Q: What chemical problem does this site pose for a binder?

A: The target, a CheW-like domain-containing protein from Sporosarcina, presents a largely hydrophobic surface of strands, loops and helices, with acidic residues among them. A binder has to cover the nonpolar parts without stranding polar groups away from water. All structures and binding effects here are computed, and none is measured.

Q: The target's sequence is: MNLSEKEVAGQNIFEFVEFRVGANHFGIRISQVREIIEPLPVTVIPHAPNFVKGIIQLRGDVLPLIDLKSIVGQAELENEMDNKYIVVEFGQMTAALEVSDVMQIDRINELDIESANDLYVADELPVSGVIKRSNEMILLVDFEEMIQGRFYE

The starting design, a 91-residue helical minibinder, is: MRRRRRRRRLIERLIEARRFMLDMFLLFVNSLGHGSEKKRKRVLKEFELFMGSFLDFIKRVLPDDDDDGRRVAEELRRLLKRFLRKLRRRR

Backbone model:
């Protein structure tokens, strides 16, 4: 049936934001990204979870700032001055992810995304897929699953 | 009459504050909660302490020029107490 081939072709384009945390390259589906911003003042609130750096205020909204370096095991910082914040929305949650750098918005055929069954970065961050490029590997991450999955650790 | 717009803004602030509370609860459970009932009690205690500090922050930083911030904090404290009571019972 040619409809299956057309559906694959029409649904084969995966758009993502490539970003870096330390030496690692990651990707997140662009539909989950609300905006990319320069760092904002961070208010540290006592008793927050260790991967929550604090809160930021963005246009009147209060968002938790999530420290991805601590989640992926790159806690020793080589450069904390050039960070970016990726504001993400998934489900009902809105949060800011602190990353080392934002590389680009890119496209790939979904058929070129390798499956990543039970693959985790530092045993914490579930990988939904792997994109291999000539000199690098991009790990597609599912932050909704990461947050919900940690309930069972 | 400007009352309708003010009430709409207050309701929106309450909805956003409640959403943030639930988001932080999920992050707390994700960070600490697994396994034993003792860990669950610790997670709830730490979350309660966090929310107390957060509510103090809301009173000080959000609107001095507007009693809505204080009203939001008080209403959220009420919701937090009910929320924690239900979770403690569900053991």
């Amino acid at each position: 049936m040619n409809l299956s081939e057309k559906e694959v072709a029409g649904q084969n384009i995966f758009e993502f934001v490539e970003f870096r945390v330390g030496a690692n390259h990651f990707g997140i589906r662009i539909s989950q990204v609300r905006e990319i911003i320069e760092p904002l003042p961070v208010t540290v609130i006592p008793h927050a979870p260790n991967f929550v750096k604090g809160i930021i205020q963005l246009r009147g909204d209060v968002l938790p700032l999530i420290d991805l370096k601590s989640i992926v095991g790159q806690a020793e910082l080589e450069n904390e001055m050039d960070n970016k914040y990726i504001v993400v929305e998934f489900g009902q949650m809105t949060a800011a992810l602190e990353v080392s750098d934002v590389m680009q918005i890119d496209r790939i055929n979904e058929l070129d995304i390798e499956s990543a069954n039970d693959l985790y970065v530092a045993d914490e961050l579930p990988v939904s897929g792997v994109i291999k490029r000539s000199n690098e590997m991009i790990l597609l991450v599912d932050f909704e699953e990461m947050i919900q999955g940690r309930f069972y650790e | 009459m400007r009352r309708r717009r003010r009430r709409r803004r207050l309701i929106e602030r309450l909805i956003e504050a409640r959403r943030f509370m639930l988001d932080m609860f999920l992050l707390f459970v994700n960070s600490l909660g697994h396994g034993s009932e003792k860990k669950r009690k610790r997670v709830l205690k730490e979350f309660e302490l966090f929310m107390g500090s957060f509510l103090d922050f809301i009173k000080r930083v959000l609107p001095d020029d507007d009693d809505d911030g204080r009203r939001v904090a008080e209403e959220l404290r009420r919701l937090l107490k009910r929320f924690l009571r239900k979770l403690r019972r569900r053991r």

Is the L49I mutant an improvement over this first running best?

A: No, it's a predicted step backward. Leu49, in the binder's second helix, rests against the target's His47. With isoleucine, which branches closer to the backbone, the binder cannot be placed reliably.

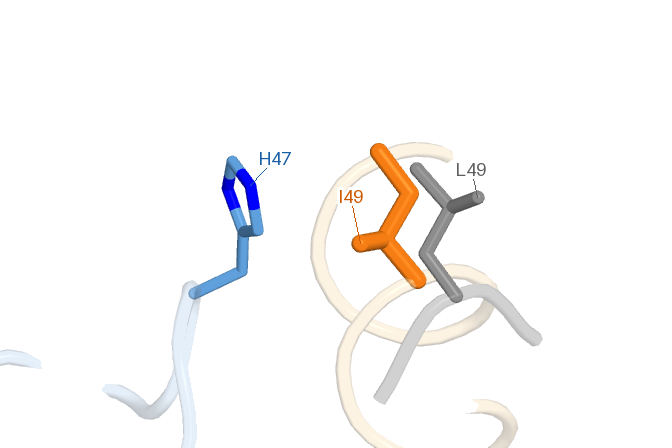
L49I beside the target's His47, with the old side chain gray, the new one orange and target residues blue. Only one of the repeated predictions is pictured each time, with dashes for its possible hydrogen bonds; a bond that most other predictions lack is treated as absent in the text.

Q: Does L49Q lose or gain affinity relative to the running best?

A: It loses predicted affinity. Polar glutamine also leaves the binding mode uncertain. Taken with isoleucine, this suggests that both leucine's shape and its nonpolar character suit His47.

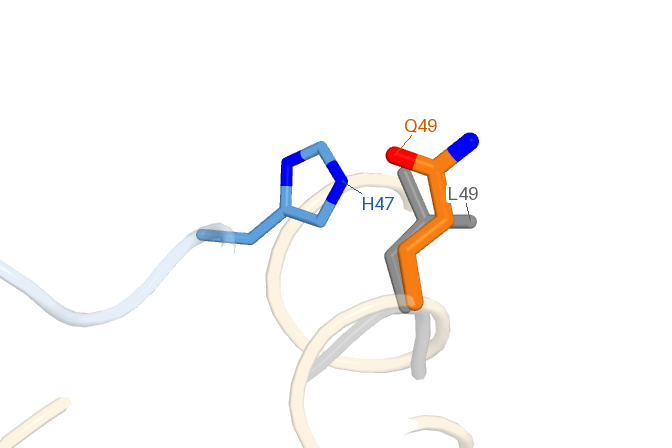
L49Q beside the target's His47.

Q: Would swapping the running best for the D23T mutant improve our hit?

A: Yes, a large predicted improvement, making it the running best. Asp23, in the binder's first helix, lies against the target's Met93. Threonine hydrogen-bonds to the backbone of the target's Thr94, and the binder's Arg19 gains a bond to that of Gly91. Replacing a charge with a hydroxyl plausibly suits these nonpolar surroundings.

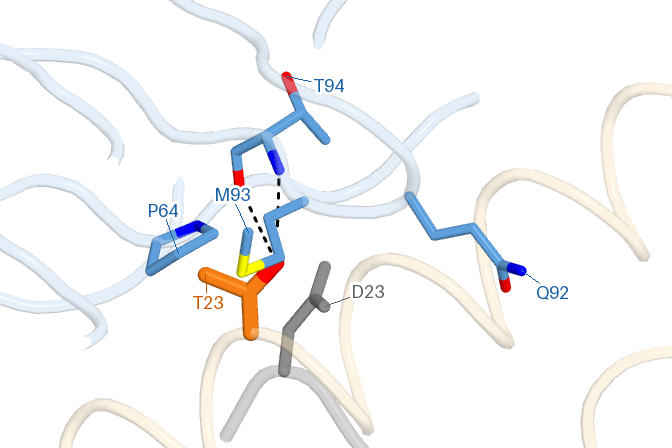
D23T with the target's Pro64, Gln92, Met93 and Thr94.

Q: Is G33R tolerated without loss of affinity?

A: No, predicted affinity falls sharply. Gly33, in a binder loop, has no lasting target contact. Arginine reaches the target's Tyr120 and hydrogen-bonds to it, but the binder's Arg19 loses Gly91 and Gln92, and its Leu27 loses Pro64. The new bond may come at the expense of the overall fit.

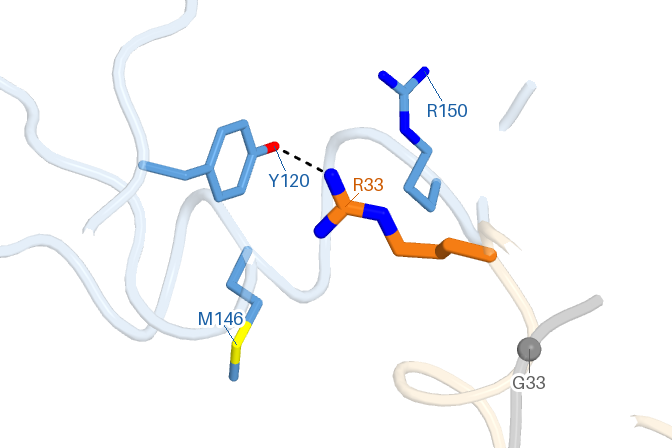
G33R with the target's Tyr120, Met146 and Arg150.

Q: Does T23W improve on the running best?

A: No, it's a big step backward in the prediction. Threonine's bond to the target's Thr94 gives way to a complex too uncertain to interpret. Tryptophan is probably too bulky here.

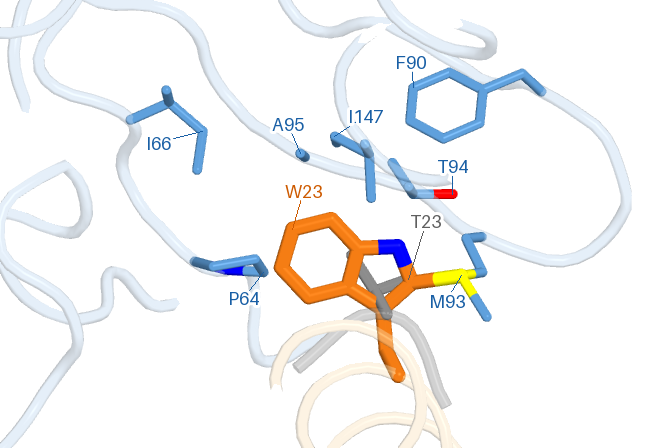
T23W among target residues including Pro64, Met93, Thr94 and Ile147.

Q: Does E46L gain or lose affinity?

A: It's predicted to lose a great deal. Glu46, in the binder's second helix, only grazes the target's His47, yet leucine leaves no dependable binding mode. So light a contact doesn't explain the loss.

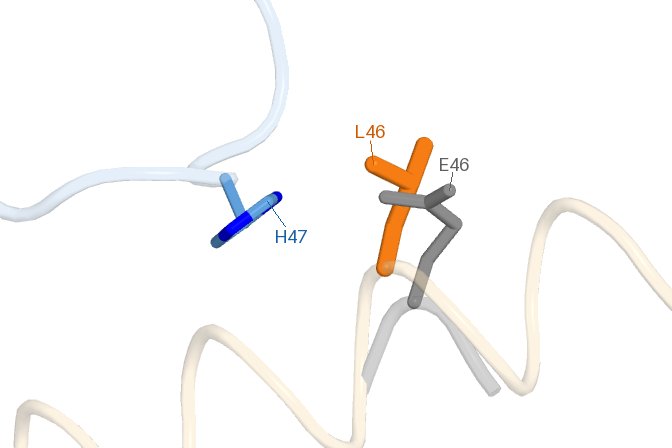
E46L near the target's His47, with the mutant laid onto the earlier design's pose.

Q: Would switching to T23I give us a better hit?

A: No, a major predicted setback. Isoleucine touches the target's Pro64, Met93, Phe143 and Ile147 but gives up the bond to Thr94, while the binder's Arg19 loses its links to Glu89 and Gly91. Extra hydrophobic contact apparently cannot replace these polar interactions.

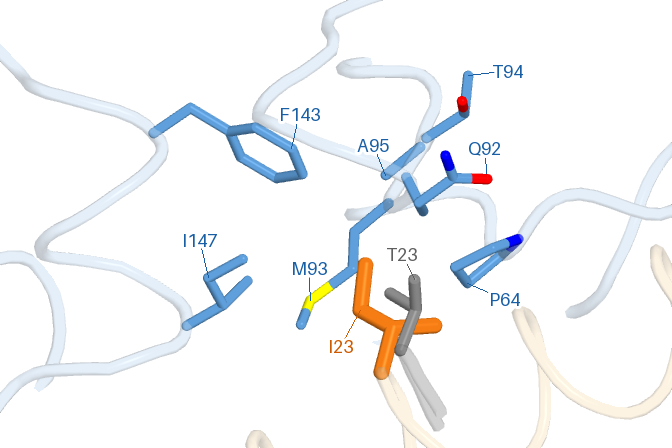
T23I among target residues including Pro64, Met93, Thr94, Phe143 and Ile147.

Q: Is E16A tolerated?

A: No, predicted affinity is lost. Glu16, in the binder's first helix, lies against the target's like-charged Asp61, which alanine merely brushes. The binder shifts, and its Arg19 leaves Glu89, Gly91 and Gln92 to pair with Asp61. Removing the repulsion may let Asp61 draw the arginine away from better partners.

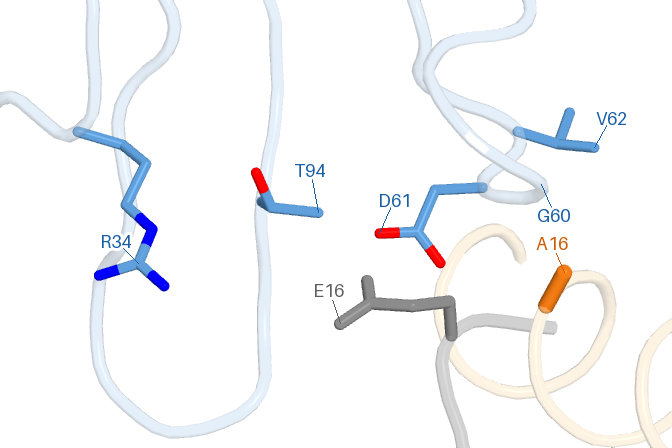
E16A among target residues including Gly60, Asp61 and Val62.

Q: Is R19L an improvement?

A: No, it's modelled as far worse. Though close to the target's like-charged Arg34, the binder's Arg19 forms a salt bridge with Glu89, bonds to the Gly91 backbone and lies along Gln92 and Thr94. Leucine's side chain can make neither polar link, which may be why no clear placement emerges.

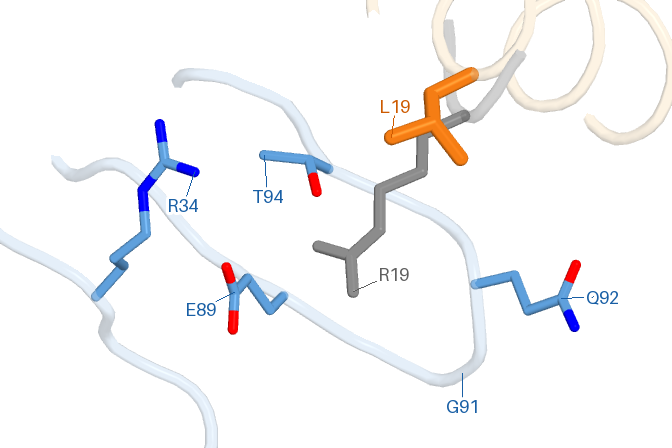
R19L with the target's Arg34, Glu89, Gly91, Gln92 and Thr94.

Q: Which way does F20M move affinity?

A: Steeply down, by prediction. Phe20, in the binder's first helix, covers the target's Ile55, Val62, Leu63 and Pro64. Methionine reaches the same residues, though the binder's Leu27 loses Pro64. A broad, rigid ring probably fills this patch better than a flexible chain.

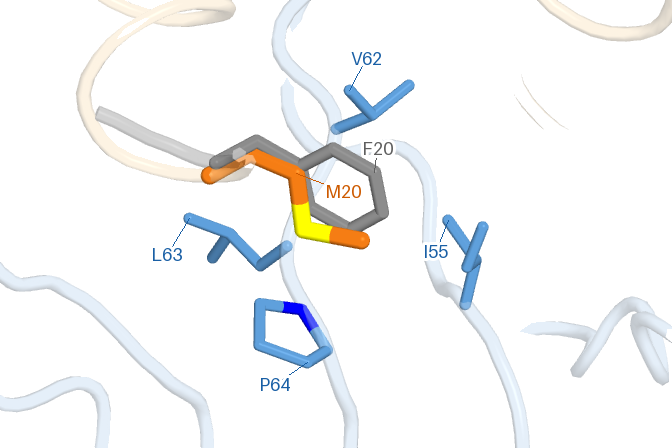
F20M with the target's Ile55, Val62, Leu63 and Pro64.

Q: Would trading the running best for the N30F mutant help?

A: Yes, a predicted improvement, so it becomes the running best and retains D23T. Asn30, late in the binder's first helix, hydrogen-bonds to the backbone of the target's Met146. Phenylalanine instead nestles against Phe51, Glu124 and Met146, and the binder shifts, bringing its Thr23 against Met93. Burying nonpolar surface seems worth more here than the lost bond.

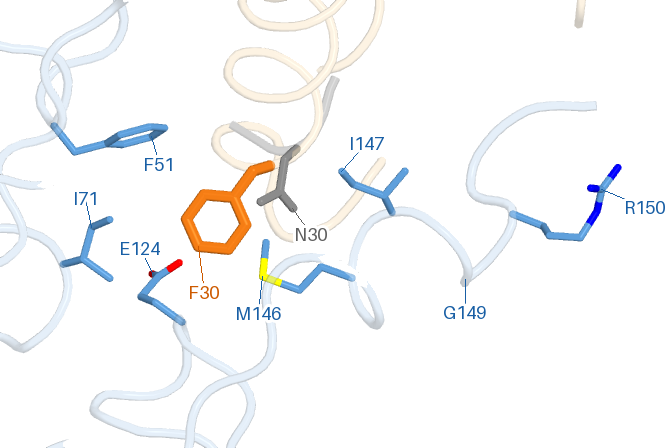
N30F among target residues including Phe51, Glu124 and Met146.

Q: Can the binder take F28Y without losing affinity?

A: No, computed affinity drops. Phe28, in the binder's first helix, sits on the target's Ala48 and Pro49, and tyrosine keeps only Pro49. The binder's Thr23 and Leu27 also lose Pro64, so the added hydroxyl may nudge the helix out of place.

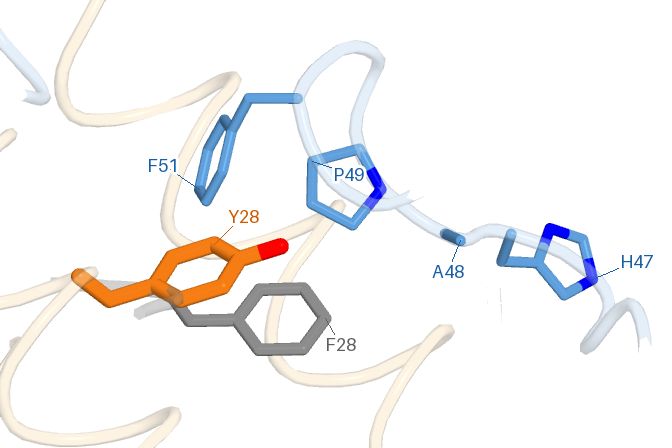
F28Y with the target's His47, Ala48, Pro49 and Phe51.

Q: Is F20V better than the running best?

A: No, it's a large predicted step backward. Of phenylalanine's target partners, valine keeps only Val62. The binder's second helix suffers too, as Phe54 leaves Ile55 and Val62, and Ser53 leaves Pro46. As with methionine, the ring appears hard to replace.

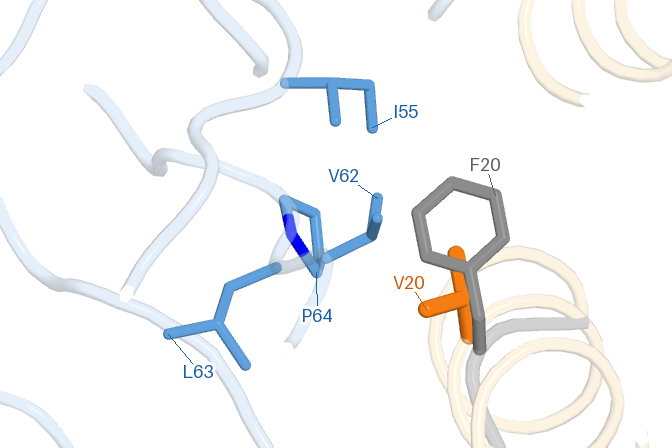
F20V with the target's Ile55, Val62, Leu63 and Pro64.

Q: With the binder's Phe30 in place, does G33R gain or lose affinity?

A: It loses predicted affinity, though less severely than before. Where glycine has no stable partner, arginine now forms a salt bridge with the target's Glu124. The contacts don't account for the loss, but the loop may depend on glycine's backbone freedom.

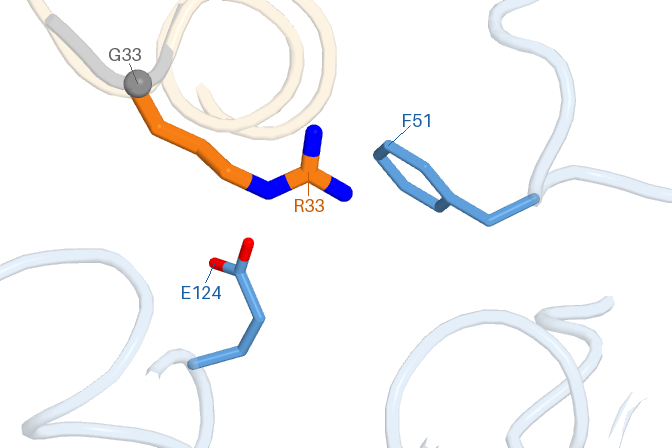
G33R with the target's Phe51 and Glu124.

Q: Would adopting S31F improve our hit?

A: No, the predicted setback is severe. Ser31, near the end of the binder's first helix, touches the target's Phe51. Phenylalanine reaches Ile71, Leu125 and Phe143, but the binder's Leu27 loses Pro64, Phe28 loses Ala48 and Phe30 loses Glu124. The ring seems to find room by dislodging its neighbours.

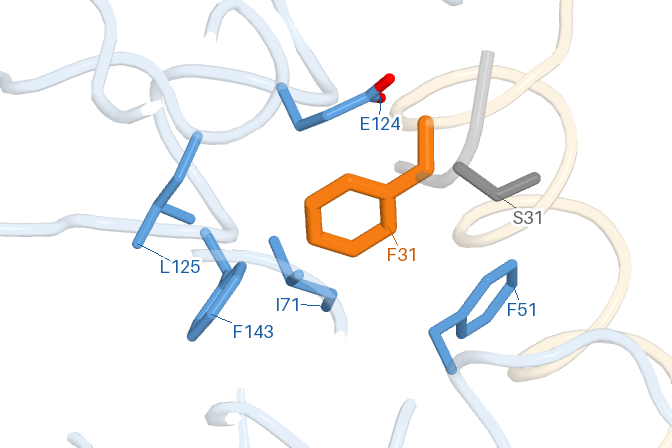
S31F among target residues including Phe51, Ile71, Leu125 and Phe143, with the old binder laid onto the new pose.

Q: Is S53T tolerated without loss of affinity?

A: Yes, with predicted affinity about unchanged, so the running best keeps serine. Ser53, in the binder's second helix, meets the target's Pro46. Threonine also touches Ile45, so its extra methyl apparently fits but adds little.

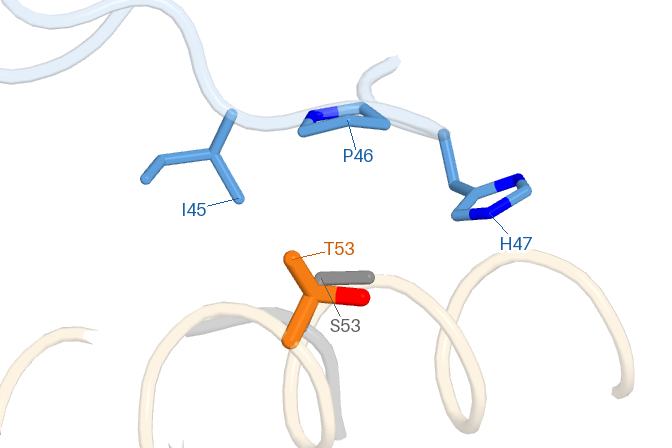
S53T with the target's Ile45, Pro46 and His47.

Q: Is the T23V mutant an improvement?

A: No, it's predicted to be much worse. Valine keeps threonine's contacts with the target's Pro64 and Met93 but loses the bond to Thr94. The side chains are nearly the same shape, which points to the hydroxyl as what matters.

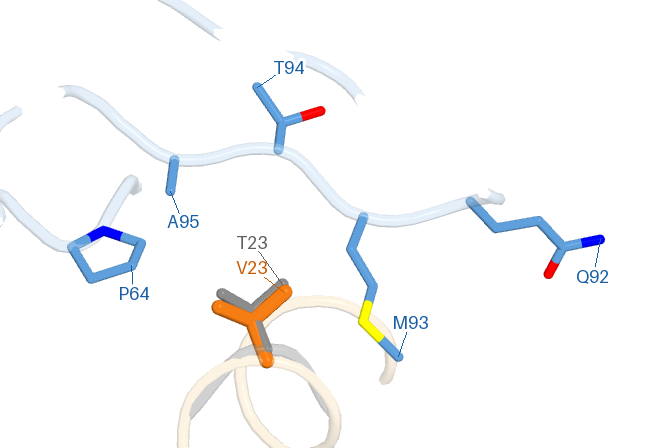
T23V among target residues including Pro64, Met93 and Thr94.

Q: Which design is best overall?

A: The one carrying D23T and N30F, which has a confidently modelled interface and is predicted to bind far better than the start. Its sequence is: MRRRRRRRRLIERLIEARRFMLTMFLLFVFSLGHGSEKKRKRVLKEFELFMGSFLDFIKRVLPDDDDDGRRVAEELRRLLKRFLRKLRRRR

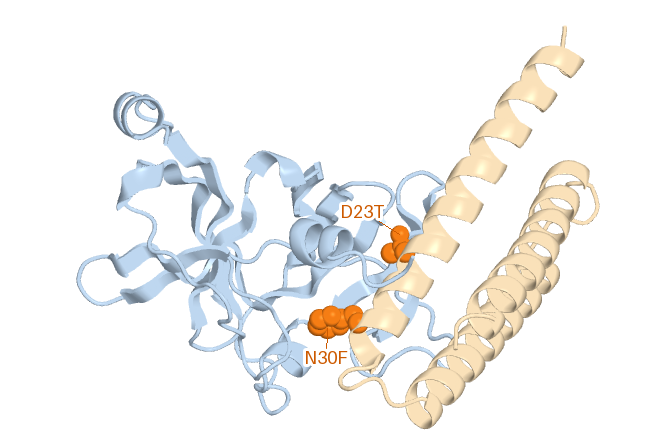
The whole final complex, with the target pale blue, the binder pale orange and the side chains changed by D23T and N30F as orange spheres.

Q: What does this target want from a binder?

A: The predictions favor a hydrophobic face held by well-placed polar bonds. On the binder's first helix, that means phenylalanine at 20 over the target's Ile55 and Val62 to Pro64, at 28 on Ala48 and Pro49, and at 30 against Phe51 and Met146, with the binder's Leu27 lying among them. Position 23 needs a small side chain that can hydrogen-bond to the target's Thr94 backbone, as threonine does, while arginine at 19 reaches the Gly91 backbone.

On the second helix, leucine at 49 suits the target's His47, and serine or threonine at 53 suits Pro46. The binder's Phe50, Phe54 and Phe57 extend the nonpolar face, though they and Leu27 are never varied.

The predictions argue against charge or purely hydrophobic side chains at 23, bulk at 31, a hydroxyl on the ring at 28, and arginine in place of Gly33. They also favor keeping the binder's Glu16 and Glu46, unpromising as their contacts look. A new contact is worth little if it unseats the existing ones.